The target is a DUF1104 domain-containing protein from Helicobacter.

Target sequence: MKKILFLIGLLFGGIVYGNDKGVEEIIVQMGFDAMECTFKEMAQVKPEDDNEERKLFDIFWKRCVNEALDKISFSDRIKLNRYYEKNKERVHQKLIEGAEFYTESLINLYQIR

Starting minibinder sequence: NKKIKKIIKKKIDEIIMEFLIELYKLLKKLRELLEKLKKLREKDDDDDDDDEIETIEEEIDEVIEEIKKLKKKYGGLEDEILEALIEAEQ

The predicted pose of the binder on its target:
């Protein structure tokens, strides 16, 4: 099953398709990358309780979103900023959609059924 | 209206963070179950492990269903908050 290669194509969709990608697709990619980054960071810590776990998650998520933002071109960041000013709720929905996509990719990777 | 919109936007951010944290906890549980399953499949105690493998597979299915329920729960809450924000614009 080649589900991983399909996911890799999605991750590199902006590179493969050049600059044809819409702002919302960029945001979905950022959400995917941010969730992957956060999940990796959380695996390297051992929080003492639920409050610390939530605090660390919040810190890593915000950091990982900024790192994902730094990966896109300057011109795309300008487009994203303009879009965000008018569509904040939509931006958050698309970030979540990206994080969900990462979740589904992990489930599919491990499902052999 | 500006104060109300700011409060609603802050609440939307909190809901998103709660969703992401709960999703992460379920993914962490899923990862732990998959690691247990991998170790059991690498052992040579096939007959004794079959019941344990089935139990872990059932637990994995339960986690996947919890993820689906979580997505449905927070999708509805986001819609309610978005509607409240639209009404505040009036």
């Amino acid at each position: 099953m080649k589900k991983i290669l399909f996911l890799i194509g999605l991750l590199f969709g902006g590179i493969v398709y050049g600059n044809d990608k819409g702002v919302e697709e960029i945001i979905v990619q950022m959400g995917f990358d941010a969730m992957e980054c956060t999940f990796k960071e959380m695996a390297q810590v051992k929080p003492e309780d639920d409050n610390e776990e939530r605090k660390l998650f919040d810190i890593f998520w915000k950091r990982c979103v900024n790192e994902a933002l730094d990966k896109i071109s300057f011109s795309d960041r300008i487009k994203l900023n303009r879009y965000y000013e008018k569509n904040k709720e939509r931006v958050h929905q698309k970030l979540i959609e990206g994080a969900e996509f990462y979740t589904e990719s992990l489930i599919n990777l491990y499902q052999i059924r | 209206n500006k104060k109300i919109k700011k409060i609603i936007k802050k609440k939307i951010d909190e809901i998103i963070m709660e969703f992401l944290i709960e999703l992460y906890k379920l993914l962490k549980k899923l990862r732990e179950l998959l690691e247990k399953l991998k170790k059991l499949r690498e052992k040579d105690d096939d007959d004794d492990d079959d019941d344990e493998i089935e139990t872990i597979e059932e637990e994995i299915d339960e986690v996947i269903e919890e993820i689906k329920k979580l997505k449905k729960k927070y999708g509805g809450l986001e819609d309610e908050i978005l509607e409240a924000l639209i009404e505040a614009e009036q």

All structures and binding outcomes described here are computational predictions, not measurements.

## Round 1: positions 75 and 78

Two edits are made in helix 2 of the starting binder: Gly75 to Leu and Glu78 to Val. Gly75 has no stable target contact, and Glu78 only grazes target Gln93. The model suggests that the pair leaves affinity higher than before.

Leu75 rests against target Gln93, Ile96 and Glu97, and Val78 against target Glu89 and Gln93. Added nonpolar packing and less negative charge near the target's glutamates may both contribute, although neither edit is isolated. This variant becomes the template, the best design so far, on which further edits are made.

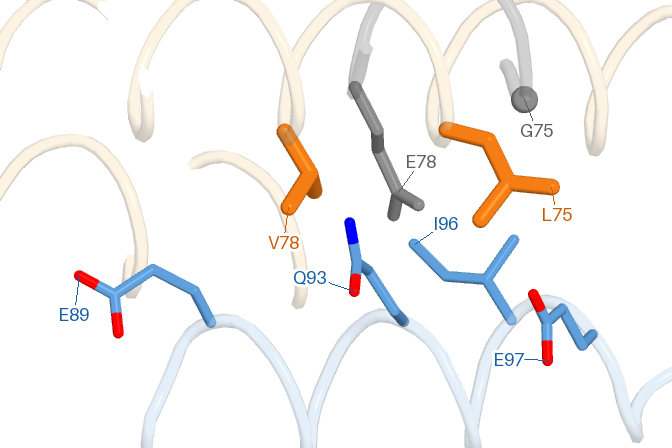
Gly75 to Leu and Glu78 to Val near target Glu89, Gln93, Ile96 and Glu97, with old side chains gray, new ones orange and target residues blue. Here and below, any dashes link polar atoms that lie close in one sampled model; some don't hold up in repeat predictions, and the text doesn't count them.

## Round 2: position 71

The edit is Lys71 to Arg in helix 2. The lysine lies along target Ile96, Glu97 and Glu100, forming a salt bridge with Glu100. For this binder, the edit is predicted to hinder binding.

Arg71 only brushes target Glu100, and the binder shifts position. Since the charge is conserved, the broader guanidinium group probably fits less well. The template keeps Lys71.

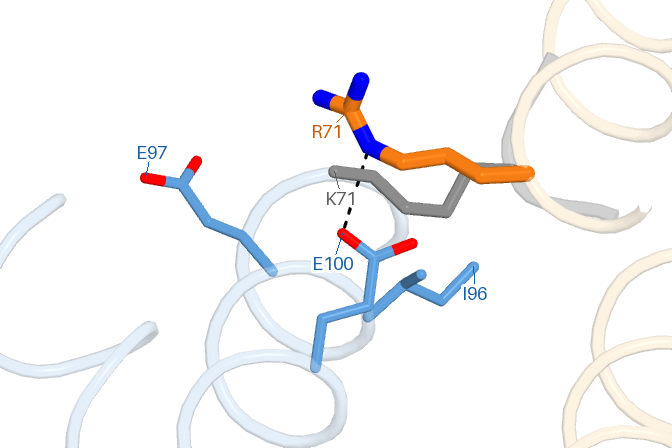
Lys71 to Arg beside target Ile96, Glu97 and Glu100.

## Round 3: positions 30 and 85

Leu30 to Arg in helix 1 accompanies Leu85 to Tyr in helix 2. Leu30 contacts target Leu106, while Leu85 scarcely reaches target Glu89. The computed effect of the pair is to reduce binding.

Arg30 forms a salt bridge with target Glu104 and Tyr85 meets target Glu89, but binder Leu27 and Leu34 lose hydrophobic contacts. That loss may outweigh the gains. Neither edit is kept.

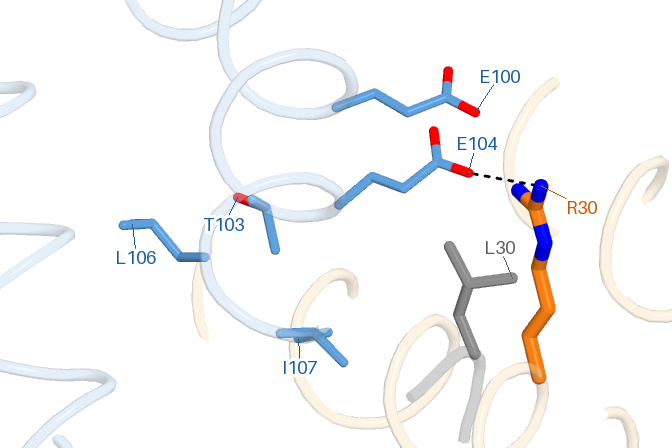
Leu30 to Arg near target Glu104, Leu106 and Ile107.

## Round 4: positions 13 and 34

Helix 1 receives Asp13 to Glu and Leu34 to His. Asp13 forms a salt bridge with target Lys88, and Leu34 touches target Leu106, Ile107 and Tyr110. Our model estimates that binding is essentially unchanged.

Glu13 has no consistent partner, and His34 contacts target Tyr110 and Arg113. The binder shifts and gains a salt bridge from its Glu22 to target Arg54, which may help offset the losses. The template stands.

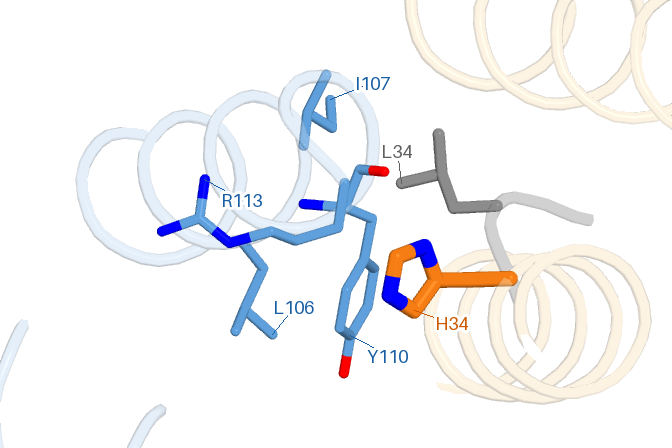
Leu34 to His beside target Leu106, Ile107, Tyr110 and Arg113.

## Round 5: positions 9 and 20

The edits are Lys9 to Leu and Leu20 to Ile, both in helix 1. Lys9 hydrogen-bonds to the backbone of target Glu85, and Leu20 sits against target Met35, Phe57 and Trp61. If both are made, binding is expected to be far poorer.

The binder can no longer be placed reliably, so its new contacts are unknown. Leucine cannot make the lysine's hydrogen bond, and beta-branched isoleucine may suit the aromatic patch poorly; either or both could be responsible. Both edits are dropped.

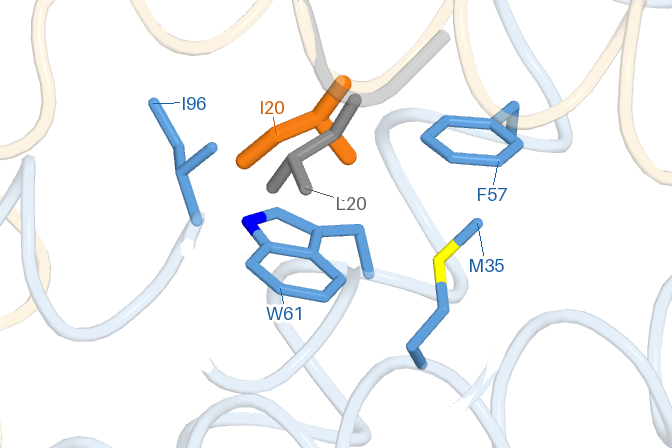
Leu20 to Ile with target Met35, Phe57, Trp61 and Ile96.

## Round 6: position 23

Leu23 to Phe alters a helix 1 residue that touches target Phe39 and Ala99. In this variant, the predicted interaction with the target is strengthened.

Phe23 keeps both partners and also reaches target Met35 and Tyr102. The larger ring plausibly fills this hydrophobic, partly aromatic site more completely. Phe23 enters the template.

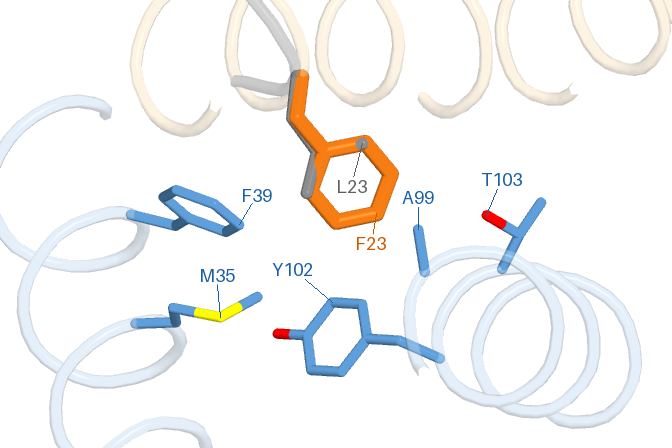
Leu23 to Phe among target Met35, Phe39, Ala99 and Tyr102.

## Round 7: position 12

The edit is Ile12 to Tyr in helix 1, where isoleucine contacts target Lys88 and His92. The model suggests that this leaves affinity much lower than before.

Tyr12 lies against target Lys88, Glu89 and His92, hydrogen-bonding to His92 and to the backbone of the other two. Binder Ile16 loses target Leu95, a possible sign of crowding, but the contacts do not explain so large a drop. The edit is discarded.

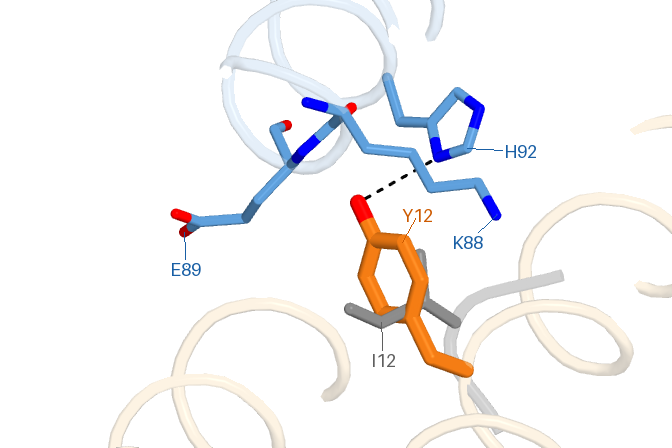
Ile12 to Tyr beside target Lys88, Glu89 and His92.

## Round 8: position 78

Val78 to Phe enlarges a helix 2 residue that now touches only target Glu89. For this binder, the edit hinders modelled binding.

Phe78 contacts target His92, Gln93 and Ile96 instead, and binder Ile16 again loses target Leu95. The ring may intrude on surface that Ile16 already uses. Val78 stays.

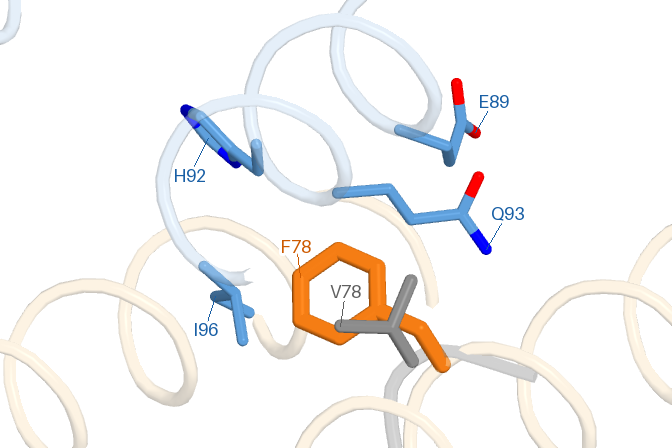
Val78 to Phe near target Glu89, His92, Gln93 and Ile96.

## Round 9: position 19

The edit is Phe19 to Val in helix 1, where the ring rests on target Ile96. Its predicted effect is to reduce binding sharply.

No dependable bound arrangement emerges. Valine is shorter and less favorable in a helix, so it may fail to reach the target or may weaken the binder's own structure. The template retains Phe19.

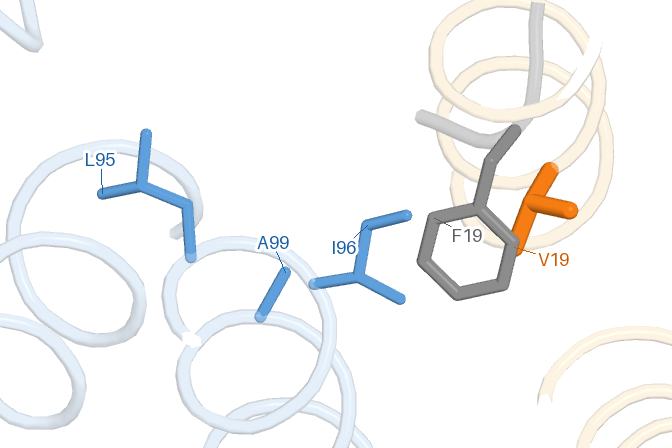
Phe19 to Val with target Leu95, Ile96 and Ala99.

## Round 10: position 74

Tyr74 to Trp changes a helix 2 residue that also touches target Ile96. Our model estimates that the edit diminishes binding.

Trp74 keeps that contact, and binder Lys9 and Ile12 gain hydrogen bonds to the target, so the contacts leave the decline unexplained. Tyr74 is kept.

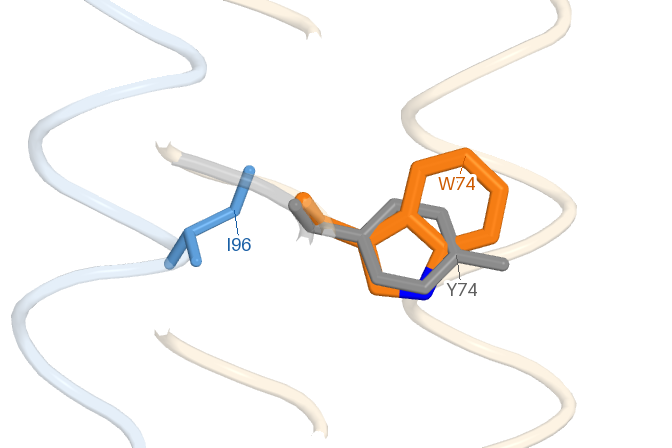
Tyr74 to Trp beside target Ile96.

## Round 11: position 12

Ile12 to Leu moves the branch point of the helix 1 side chain that contacts target Lys88 and His92. With this edit, binding is expected to be better.

Leu12 sits against target Lys88 and Glu89 and makes a backbone hydrogen bond to target His92, while binder Lys9 bonds to the backbone of target Glu85. Given the tyrosine result, a medium-sized, helix-favoring side chain appears to seat this end of the helix well. Leu12 joins the template.

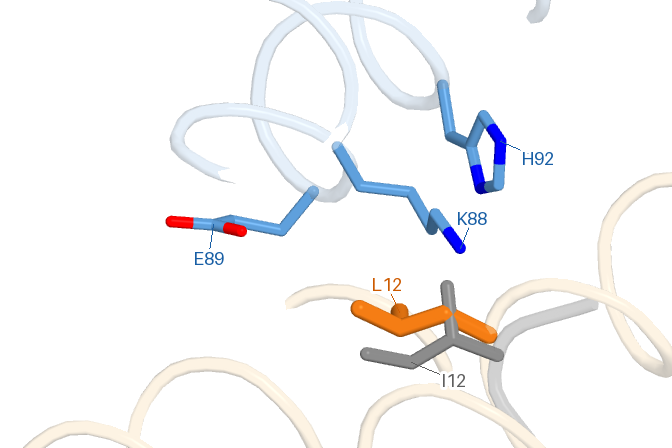
Ile12 to Leu beside target Lys88, Glu89 and His92.

## Round 12: position 82

The edit is Leu82 to Lys in helix 2, where leucine touches target Glu89. In this variant, the computed interaction is roughly preserved.

Lys82 touches the same glutamate without forming a salt bridge, so its aliphatic stem may simply stand in for leucine. The template is unchanged.

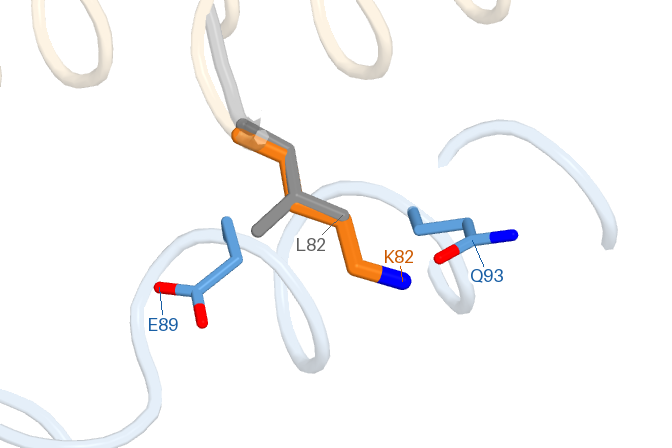
Leu82 to Lys near target Glu89 and Gln93.

## Round 13: position 82

Leu82 to Ile alters the same contact with target Glu89. The model suggests that this leaves affinity about where it was.

Ile82 maintains the contact, although binder Val78 loses its own with that glutamate. Position 82 seems tolerant of changes in both shape and charge. Leu82 remains.

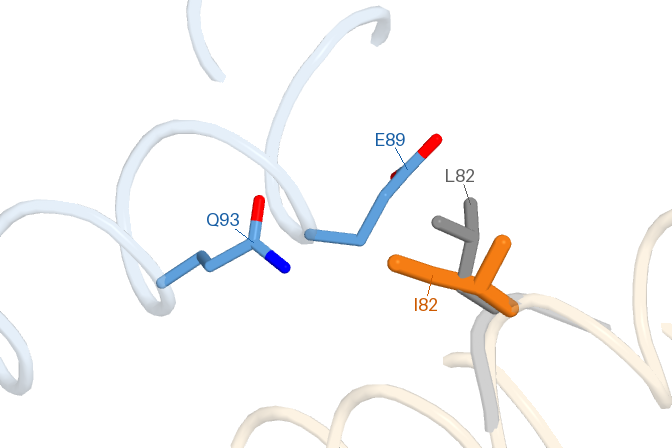
Leu82 to Ile near target Glu89 and Gln93.

## Round 14: position 24

Tyr24 to Gly removes a helix 1 side chain that contacts target Phe39, Met42, Glu53 and Phe57. For this binder, the edit is predicted to be roughly binding-neutral.

Gly24 only skims target Phe39, and binder Lys25 takes over from Lys28 in the salt bridge with target Glu53. Lys25 also escapes the like charge of target Arg54, which may compensate for the lost packing. The template keeps Tyr24.

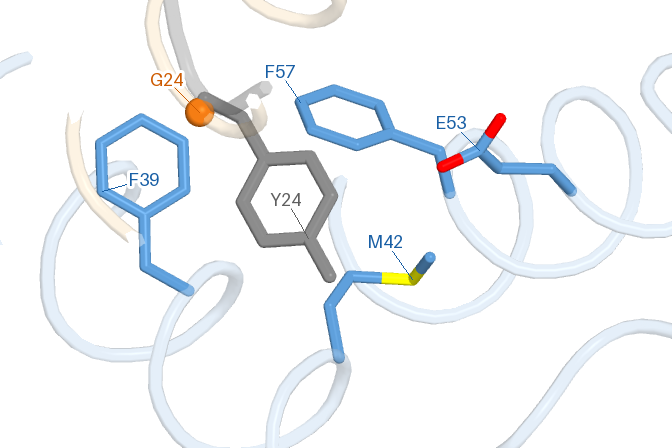
Tyr24 to Gly with target Phe39, Met42, Glu53 and Phe57.

## Round 15: positions 34 and 71

Leu34 to Ala in helix 1 is paired with Lys71 to His in helix 2. Leu34 contacts target Ile107 and Tyr110, while Lys71 lies on target Ile96 and Glu97 and forms a salt bridge with target Glu100. What the pair does, in the prediction, is reduce binding.

Ala34 touches target Tyr110 and Ile112 but not Ile107. His71 contacts target Ile96 and Glu100 and hydrogen-bonds to the Ile96 backbone, but the salt bridge is gone, as in round 2. That loss may matter, as may the smaller side chain at position 34. Neither edit is carried forward.

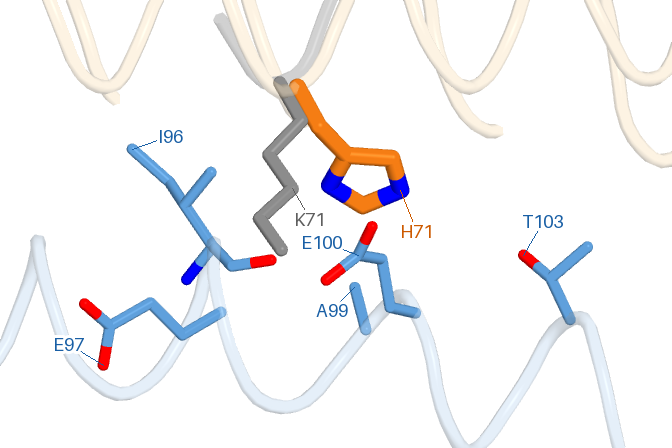
Lys71 to His near target Ile96, Glu97 and Glu100.

## Round 16: positions 23 and 24

Helix 1 receives Phe23 to Leu and Tyr24 to Phe. In the current template, Phe23 contacts target Met35, Ala99 and Tyr102, and Tyr24 contacts target Phe39, Met42, Glu53 and Phe57. Our model estimates that the pair greatly diminishes binding.

Leu23 reaches only target Phe39 and Ala99, while Phe24 keeps the tyrosine's hydrophobic partners but loses target Glu53. Rounds 6 and 14 point to losing the ring at position 23 as the likelier cause, though Phe24 is not tested alone. The template stands.

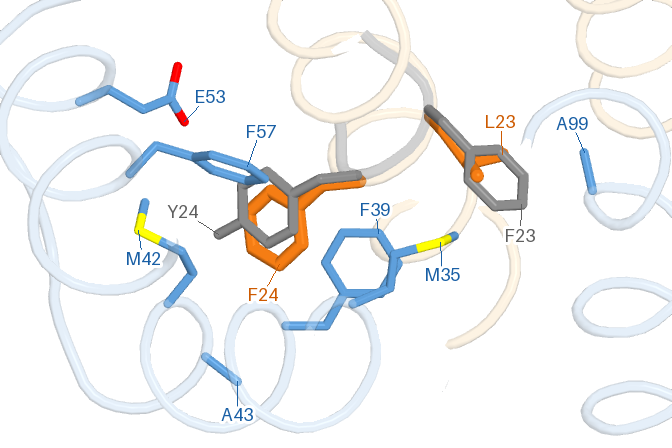
Phe23 to Leu and Tyr24 to Phe among target Met35, Phe39, Met42, Glu53, Phe57 and Ala99.

## Round 17: positions 23 and 37

The edits are Phe23 to Pro and Leu37 to Arg in helix 1. Phe23 sits against target Met35, Ala99 and Tyr102, and Leu37 against target Ile112. If both are made, binding is predicted to be far poorer.

The modelled complex is too uncertain to assign contacts. Proline removes the ring and probably disrupts the helix, although Arg37 may also contribute. Both edits are dropped.

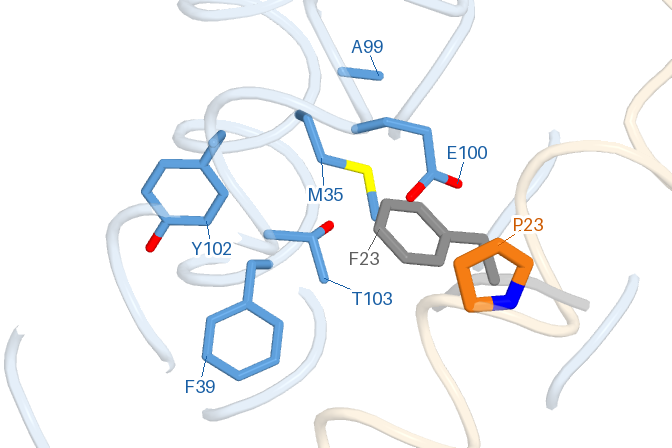
Phe23 to Pro with target Met35, Phe39, Ala99 and Tyr102.

## Final design and target preferences

The best design is the round 11 template, carrying Ile12 to Leu, Leu23 to Phe, Gly75 to Leu and Glu78 to Val. Its predicted binding is far better than that of the starting design, and its interface is modelled with confidence.

Final sequence: NKKIKKIIKKKLDEIIMEFLIEFYKLLKKLRELLEKLKKLREKDDDDDDDDEIETIEEEIDEVIEEIKKLKKKYLGLVDEILEALIEAEQ

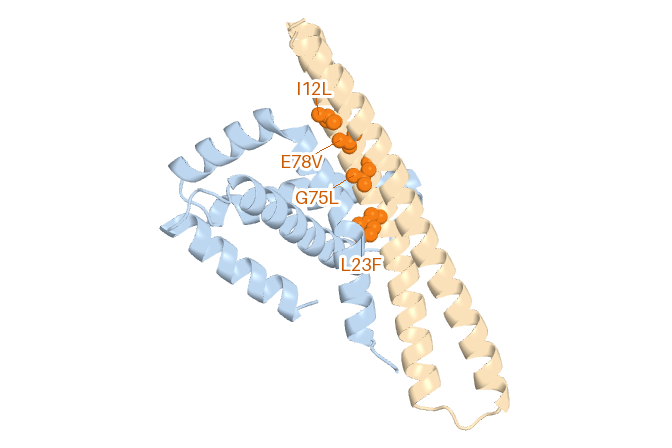
The whole final complex, with the target pale blue, the binder pale orange and side chains that differ from the start as orange spheres.

The predictions favor a hydrophobic face on binder helix 1, with Phe23 against target Met35, Ala99 and Tyr102, Phe19 on target Ile96, and leucine rather than isoleucine or tyrosine at position 12. Binder Leu20, on target Phe57 and Trp61, and binder Leu30, on target Leu106 and Ile107, also appear worth keeping, though the evidence comes only from paired edits. On helix 2, the predictions favor Lys71 paired with target Glu100, tyrosine over tryptophan at position 74, and the aliphatic pair Leu75 and Val78 along the target helix from Glu89 to Glu97. Binder position 82 is permissive, and position 24 tolerates glycine despite the tyrosine's broad contacts.

The predictions disfavor bulky aromatics at binder positions 12 and 78, smaller side chains at 19 and 23, replacement of Lys71 and, probably, proline within helix 1. Added hydrogen bonds or salt bridges do not by themselves ensure better predicted binding, which appears to depend more on side chains whose size and shape match each site.